The starting design was a 63-residue minibinder, two helices joined by an acidic loop, set against a MerR family DNA-binding transcriptional regulator from Martelella.

Target sequence: MNKKYYSITELTREFDVSTRTLRFYEDEGLLQPERRGRTRLYGEYERRLIKDILRSRRIGLTIAEIREVLDLLKRPPSEIDQLKTSLKMIETRRNDLRQKRRDIDDILQELDNAEETFLTRLAEIGVGT

Starting binder sequence: DIEEQKKEVEKQRSYALQLKNQLVKIYGNDDDDGDDSKKAKKTIKMLIFALFILDDKLEILSQ

Predicted complex (target, then binder):
């Protein structure tokens, strides 16, 4: 019911970031703080979002990837679309694994061929008998 | 309705977690630089971020 707001100064202090960083996130569309005149008011959602953005940056996400996730969470795909996406990912991985299996079979054949060559040479030298 | 919102967020979270776990299992032991492997690793990171957001939403809705 009672909503707490944070100033930009409070959040830069909490997260050890610059005001420039938080303004950059706003400019890139990742944050939408309320405005009261020229003052930015950050709610609890925005505070937690800043924390999550910083964590995801540390694991290597780009600003564009972060924006893409935020947009998807606002307009999530239907369950049908989620299942179709999962099925497509499985089929892509299956095809990749089938190609890797063919590659392994080819390498095993190359090893068989090399073994035959070396055994033939040993027989020519007379080691096996 | 808070209960309906919680159920929708839980559904999104369950899907994101399931998809992340599937991708980690399918691609997580592969050091190959193929386009599919790079795409999967990026998707895993994006799902981790989505899970951060969804966990925070559940926490707010539980207050």

The binder's second helix laid Met46, Phe49, Ala50, Ile53 and Leu54 along a largely hydrophobic surface that included the target's Leu61, Ile66, Val69, Leu70 and Leu73, while its Asp56 and Glu59 paired with the target's Arg48. The first helix and loop reached the target's Gln82, Met89, Arg93 and Lys100. All structures and all changes in binding described here were computed, not measured. Each variant was made from the template, meaning the best design up to that point.

The prediction for D30E was no change in binding. This loop residue formed a salt bridge with the target's Arg93 as either aspartate or glutamate, so the extra methylene seemed to matter little.

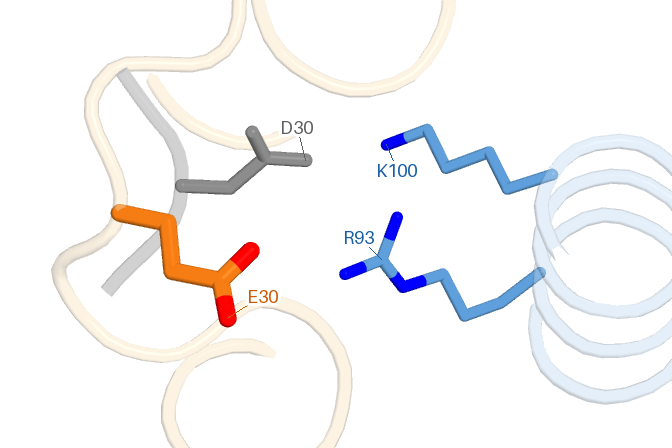
D30E near the target's Arg93 and Lys100, with the old side chain in gray, the new one in orange and target residues in blue. Only one of the repeated predictions is pictured each time, with dashes for its possible hydrogen bonds; the text goes by what most predictions agree on, which may be fewer bonds.

By the model's reckoning, A50I/I53N/K57S was a far weaker binder than the template. It could not be placed on the target reliably. The binder's Ala50 and Ile53 had both touched the target's Leu73, whereas Lys57 was peripheral. Crowding at position 50 or a polar amide among leucines at 53 could have been responsible.

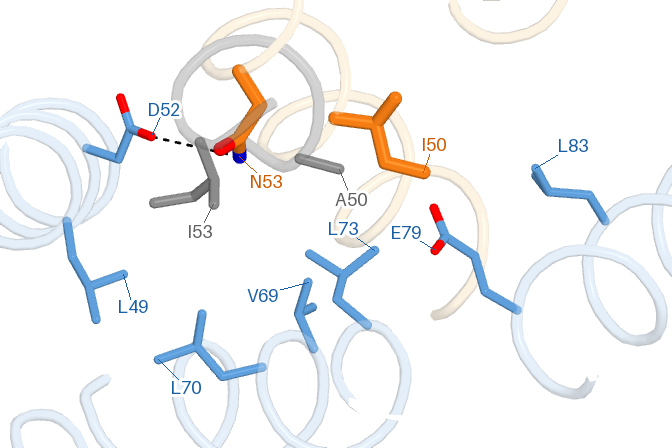
I53N and A50I with the target's Asp52, Val69, Leu70 and Leu73.

L23F/F49W/E59Y was predicted to leave the binder poorer. The binder's Phe23 still met the target's Met89, but Tyr59 gave up the salt bridge to Arg48, and Trp49 lost Phe49's contacts with the target's Ile53, Ile66, Val69 and Leu70. The indole may have been too large for that pocket, though it was not tested alone.

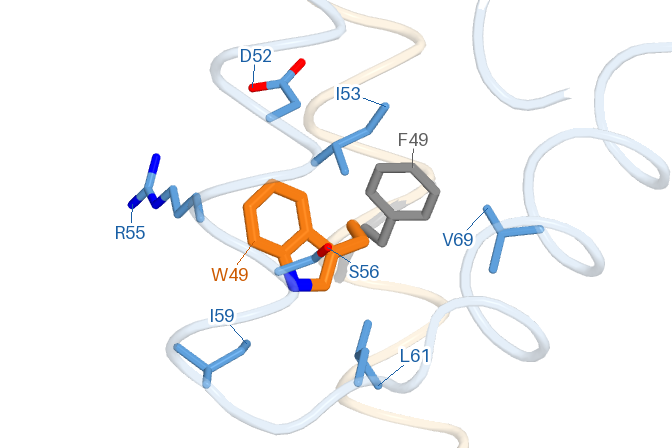
F49W with the target's Asp52, Ile53, Ser56, Leu61 and Val69.

The F52W variant's modelled binding outperformed the template's. The binder's Phe52 had rested against the target's Asp52 and Arg55; tryptophan kept both and extended to Ser56 and Ile59. The broader ring probably covered more of this partly polar surface. F52W became the template.

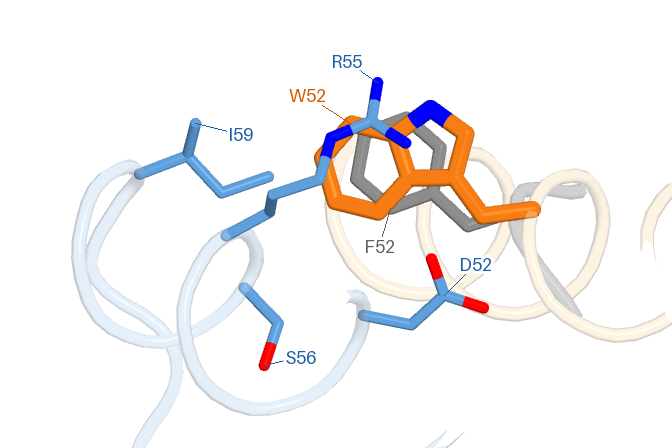
F52W with the target's Asp52, Arg55, Ser56 and Ile59.

As a result of W52L/K57R/E59A, predicted affinity fell. The binder's Leu52 no longer reached the target's Ser56 and Ile59, Arg57 only grazed Tyr45, and Ala59 could not pair with Arg48. The loss was consistent with a preference for a large ring at position 52, although the other substitutions may have contributed.

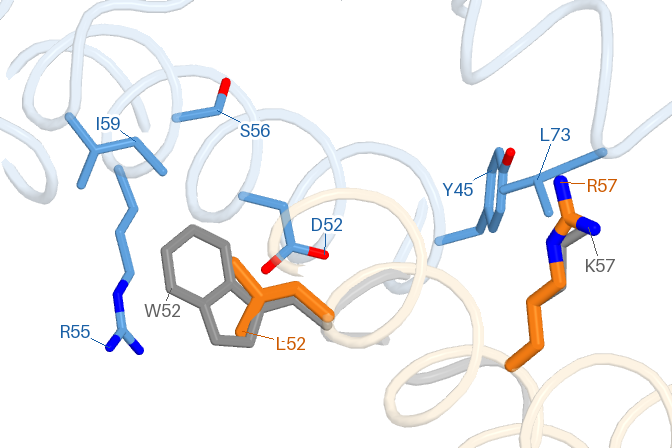
W52L and K57R with the target's Tyr45, Asp52, Arg55, Ser56 and Ile59.

Following F49R, computed binding was greatly reduced. The model found no dependable arrangement for the complex. The binder's Phe49 had sat among the target's Ile53, Leu61, Ile66, Val69 and Leu70, and burying a charged guanidinium there would presumably be costly.

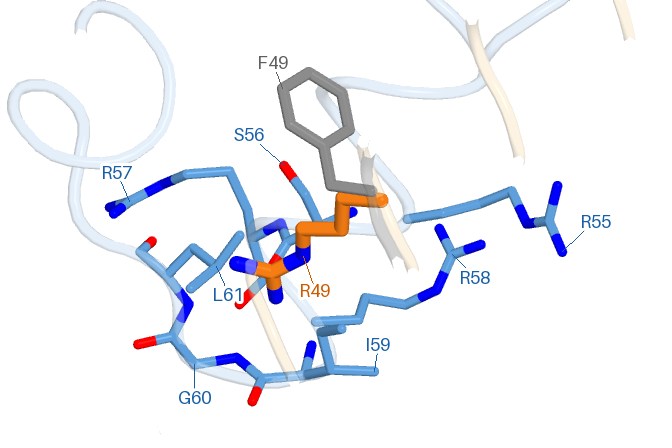
F49R, with the variant laid onto the earlier design's pose, near the target's Ser56, Ile59 and Leu61.

For D36N, the model called no change in binding. The binder's Asp36 had lain near the like-charged Asp96 of the target; asparagine hydrogen-bonded to it and touched Thr92. Despite that better local chemistry, the template stayed as it was. Elsewhere, the binder's Tyr15 lost a hydrogen bond to the target's Ser86, perhaps offsetting any benefit.

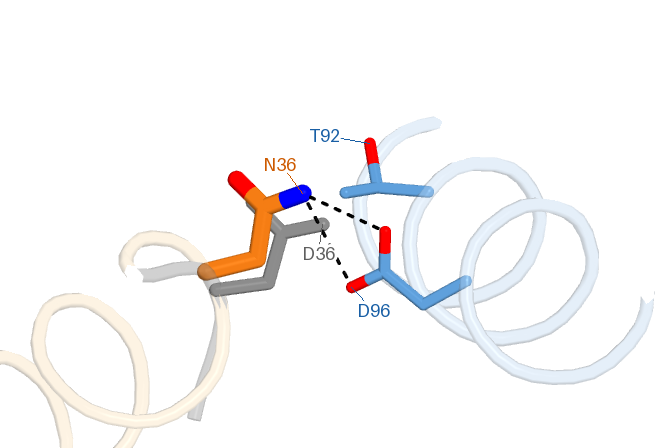
D36N with the target's Thr92 and Asp96.

The model judged Q12E/Y27N/I60L a weaker binder than the template. The binder's position 12 remained marginal, and Leu60 kept isoleucine's contacts with the target's Glu44, Tyr45 and Arg48. The clearest difference was that Asn27 scarcely reached the target's Arg93, against which Tyr27 had lain, making the missing ring a plausible but unproven cause.

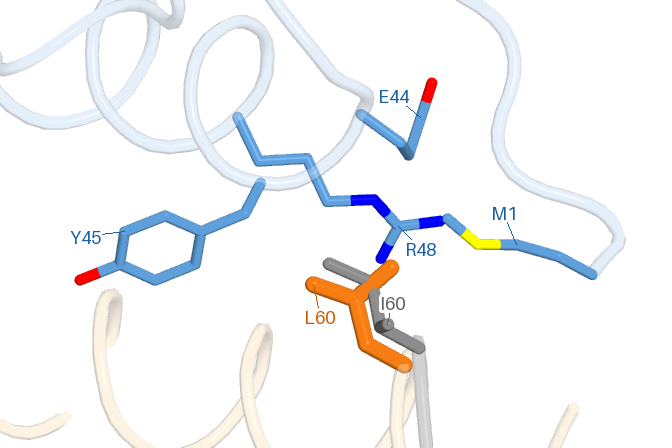
I60L with the target's Glu44, Tyr45 and Arg48.

Q22L was expected to leave binding about the same. The binder's Gln22 had no stable partner, whereas leucine met the target's Ile90, and nearby Leu19 reached Met89. Tyr15 again lost its hydrogen bond to the target's Ser86, and the added hydrophobic contact did not earn a change of template.

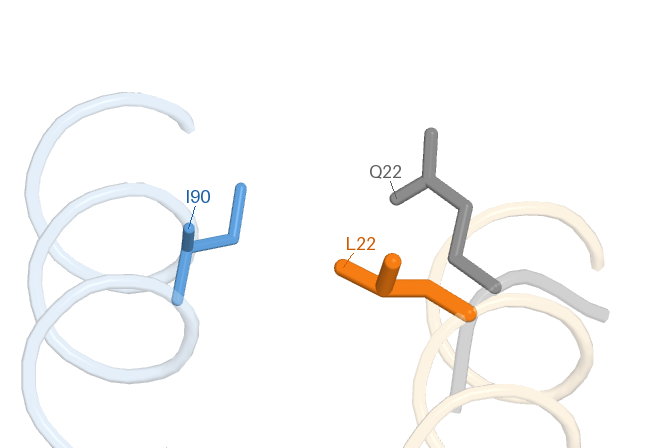
Q22L with the target's Ile90.

In the model, D56K fell far short of the template. The binder's Asp56 had formed a salt bridge with the target's Arg48 while lying near Asp52. Lysine paired with that aspartate instead, but approached the positive Arg55, and the binder's Ala50, Glu59 and Ile60 each lost a contact. This patch apparently suited an acid better, despite its own nearby carboxylate.

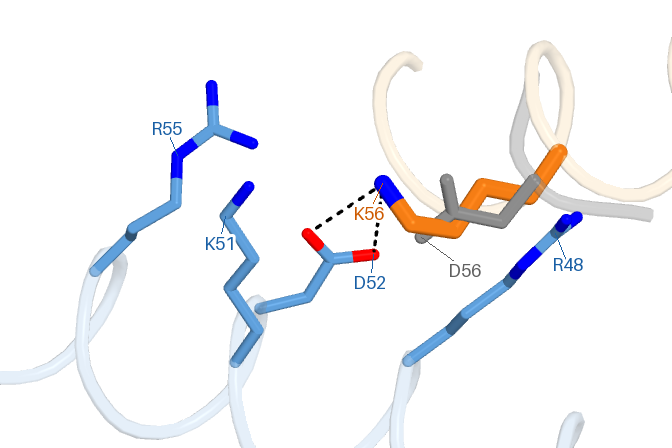
D56K with the target's Arg48, Lys51, Asp52 and Arg55.

With F49Y/D56H/E59D, much predicted affinity was lost. The binder's Tyr49 no longer touched the target's Ile53 and Leu61, and His56 traded the Arg48 salt bridge for a hydrogen bond to Asp52; Asp59 still paired with Arg48. A hydroxyl in the hydrophobic pocket and the missing charge at 56 were both reasonable suspects.

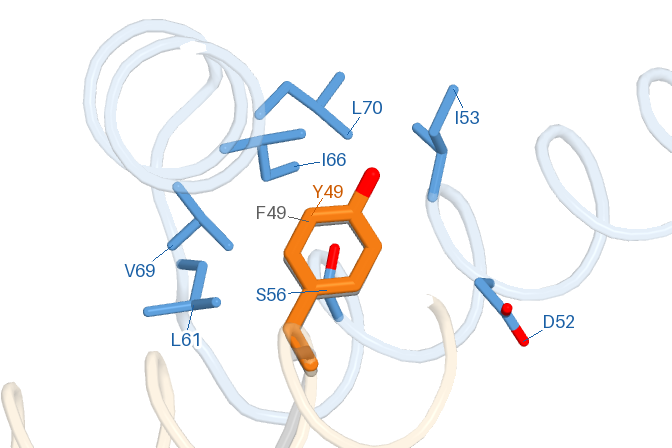
F49Y with the target's Ile53, Ser56, Leu61, Ile66, Val69 and Leu70.

After Q22L/D36N/I53V, modelled binding was enhanced. The binder's Leu22 met the target's Ile90, Asn36 hydrogen-bonded to Asp96, and Val53 kept isoleucine's contacts with Asp52, Leu70 and Leu73. The first two substitutions had each been neutral alone, and I53V was never isolated, so either a better fit of valine or several small effects together could explain the gain. This variant became the template.

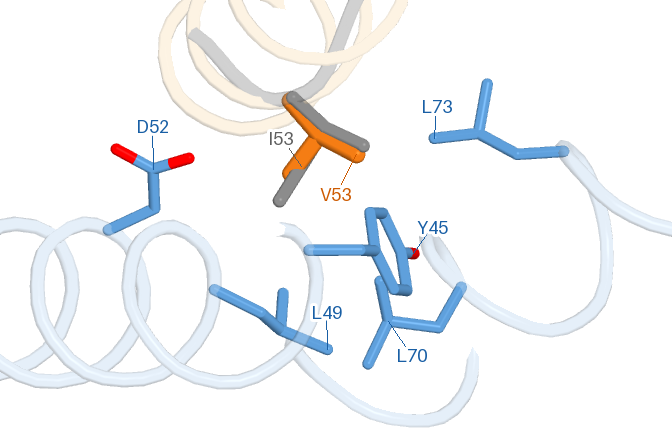
I53V with the target's Leu49, Asp52, Leu70 and Leu73.

The prediction for E8D/D30W/F49H was a large loss of binding. The binder's Glu8 had been marginal, but Trp30 gave up salt bridges to the target's Arg93 and Lys100. His49 hydrogen-bonded to the target's Ser56 while losing Ile53 and Leu70. Again a polar group in this pocket accompanied a steep decline, though the substitutions could not be separated.

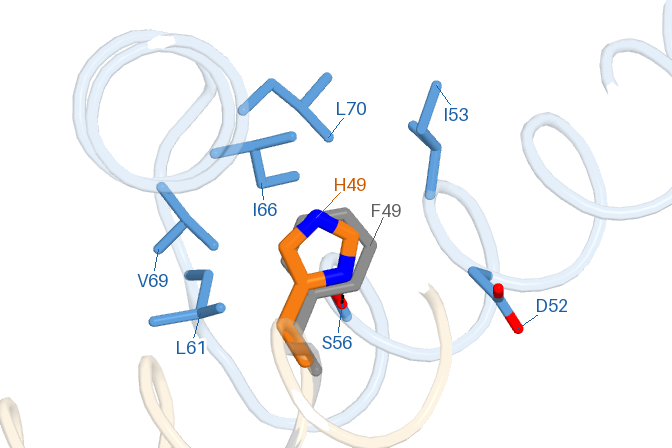
F49H with the target's Ile53, Ser56, Leu61, Ile66, Val69 and Leu70.

By the model's estimate, L19R/F49L/L54Y bound about as well as the template. The binder's Arg19 and Tyr54 maintained contact with the target's Met89 and Leu73, respectively, and Tyr15 found a new hydrogen bond to Glu79. Leu49 lost the same pocket contacts as histidine had, suggesting that staying nonpolar mattered more than being aromatic, unless other changes compensated. The variant was not carried forward.

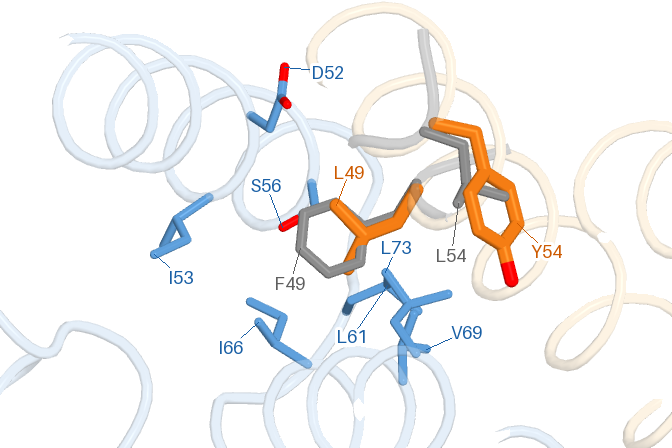
F49L and L54Y with the target's Leu61, Ile66, Val69 and Leu73.

I26D was predicted to make a poorer binder. Aspartate gained a salt bridge to the target's Arg93, but the backbone hydrogen bond made by the binder's Ile26 disappeared, as did Asp30's salt bridges and Leu22's contact with the target's Ile90. The new charge seemed to disturb its surroundings more than it helped.

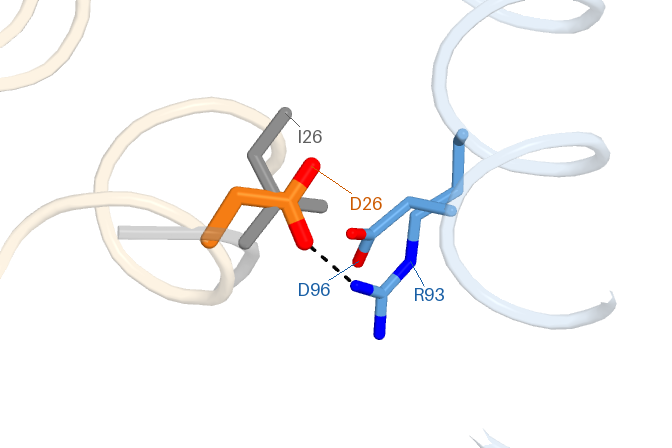
I26D, with the old binder laid onto the new pose, near the target's Arg93 and Asp96.

The E59N variant's computed binding paralleled the template's. Asparagine lost the salt bridge to the target's Arg48 and hardly reached it. That pairing therefore looked dispensable while the binder's Asp56 remained, which also made position 59 a less likely cause of the earlier losses.

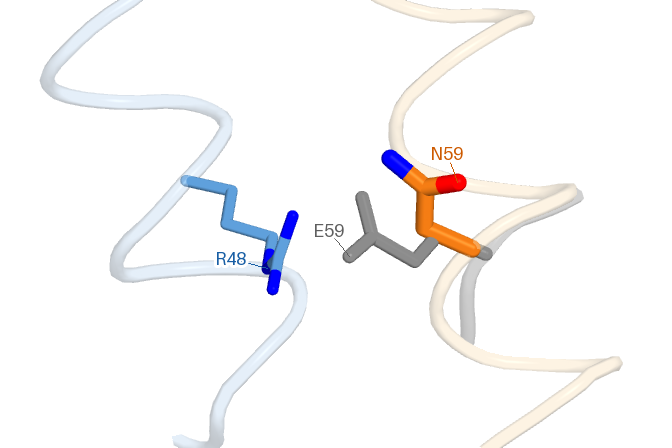
E59N with the target's Arg48.

With D30S/K45Q/K57W, predicted affinity was neither gained nor lost. The binder's Gln45 preserved lysine's hydrogen bond to the backbone of the target's Ile59 and its contact with Leu61, while Trp57 still touched Tyr45. Ser30 gave up the salt bridges to the target's Arg93 and Lys100, suggesting that these were not essential.

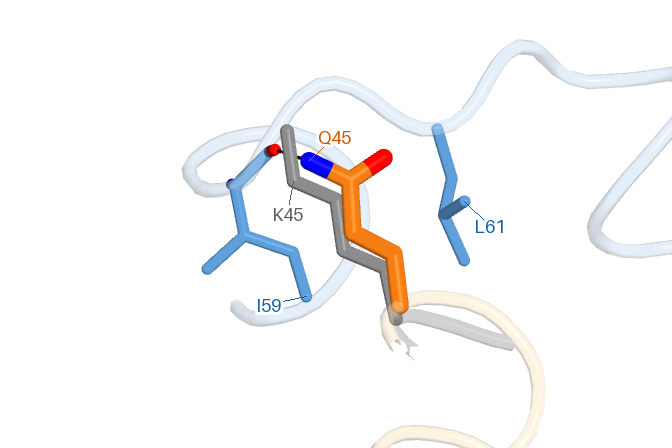
K45Q with the target's Ile59 and Leu61.

The best design overall thus carried Q22L/D36N/F52W/I53V. It was predicted to bind far better than the starting design, with a confidently modelled interface.

Final binder sequence: DIEEQKKEVEKQRSYALQLKNLLVKIYGNDDDDGDNSKKAKKTIKMLIFALWVLDDKLEILSQ

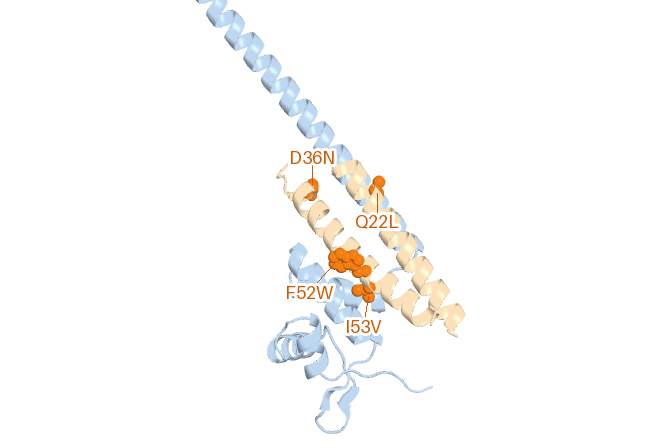
The whole final complex, with the target in pale blue, the binder in pale orange and side chains that differ from the start as orange spheres.

Taken together, the predictions favored a binder anchored by its second helix. Position 49 called for a nonpolar side chain in the pocket lined by the target's Ile53, Leu61, Ile66, Val69 and Leu70: phenylalanine reached most of it, and leucine was tolerated in one combination. Tryptophan was preferred at binder position 52, spanning the target's Asp52 to Ile59, and aspartate at 56, facing Arg48. Compact hydrophobic residues at 50 and 53 suited the surface around the target's Leu73.

Along the rest of the binder, the predictions favored keeping Ile26, and probably Tyr27, against the target's Arg93, with Leu22 and Asn36 as part of the improved combination. Binder positions 30, 45, 57 and 59 appeared more forgiving. The changes to avoid were arginine at 49, lysine at 56 and aspartate at 26, and, on the weaker evidence of combined substitutions, tryptophan, tyrosine or histidine at 49 and asparagine at 53. A new salt bridge or hydrogen bond was not, by itself, a reliable sign of better predicted binding.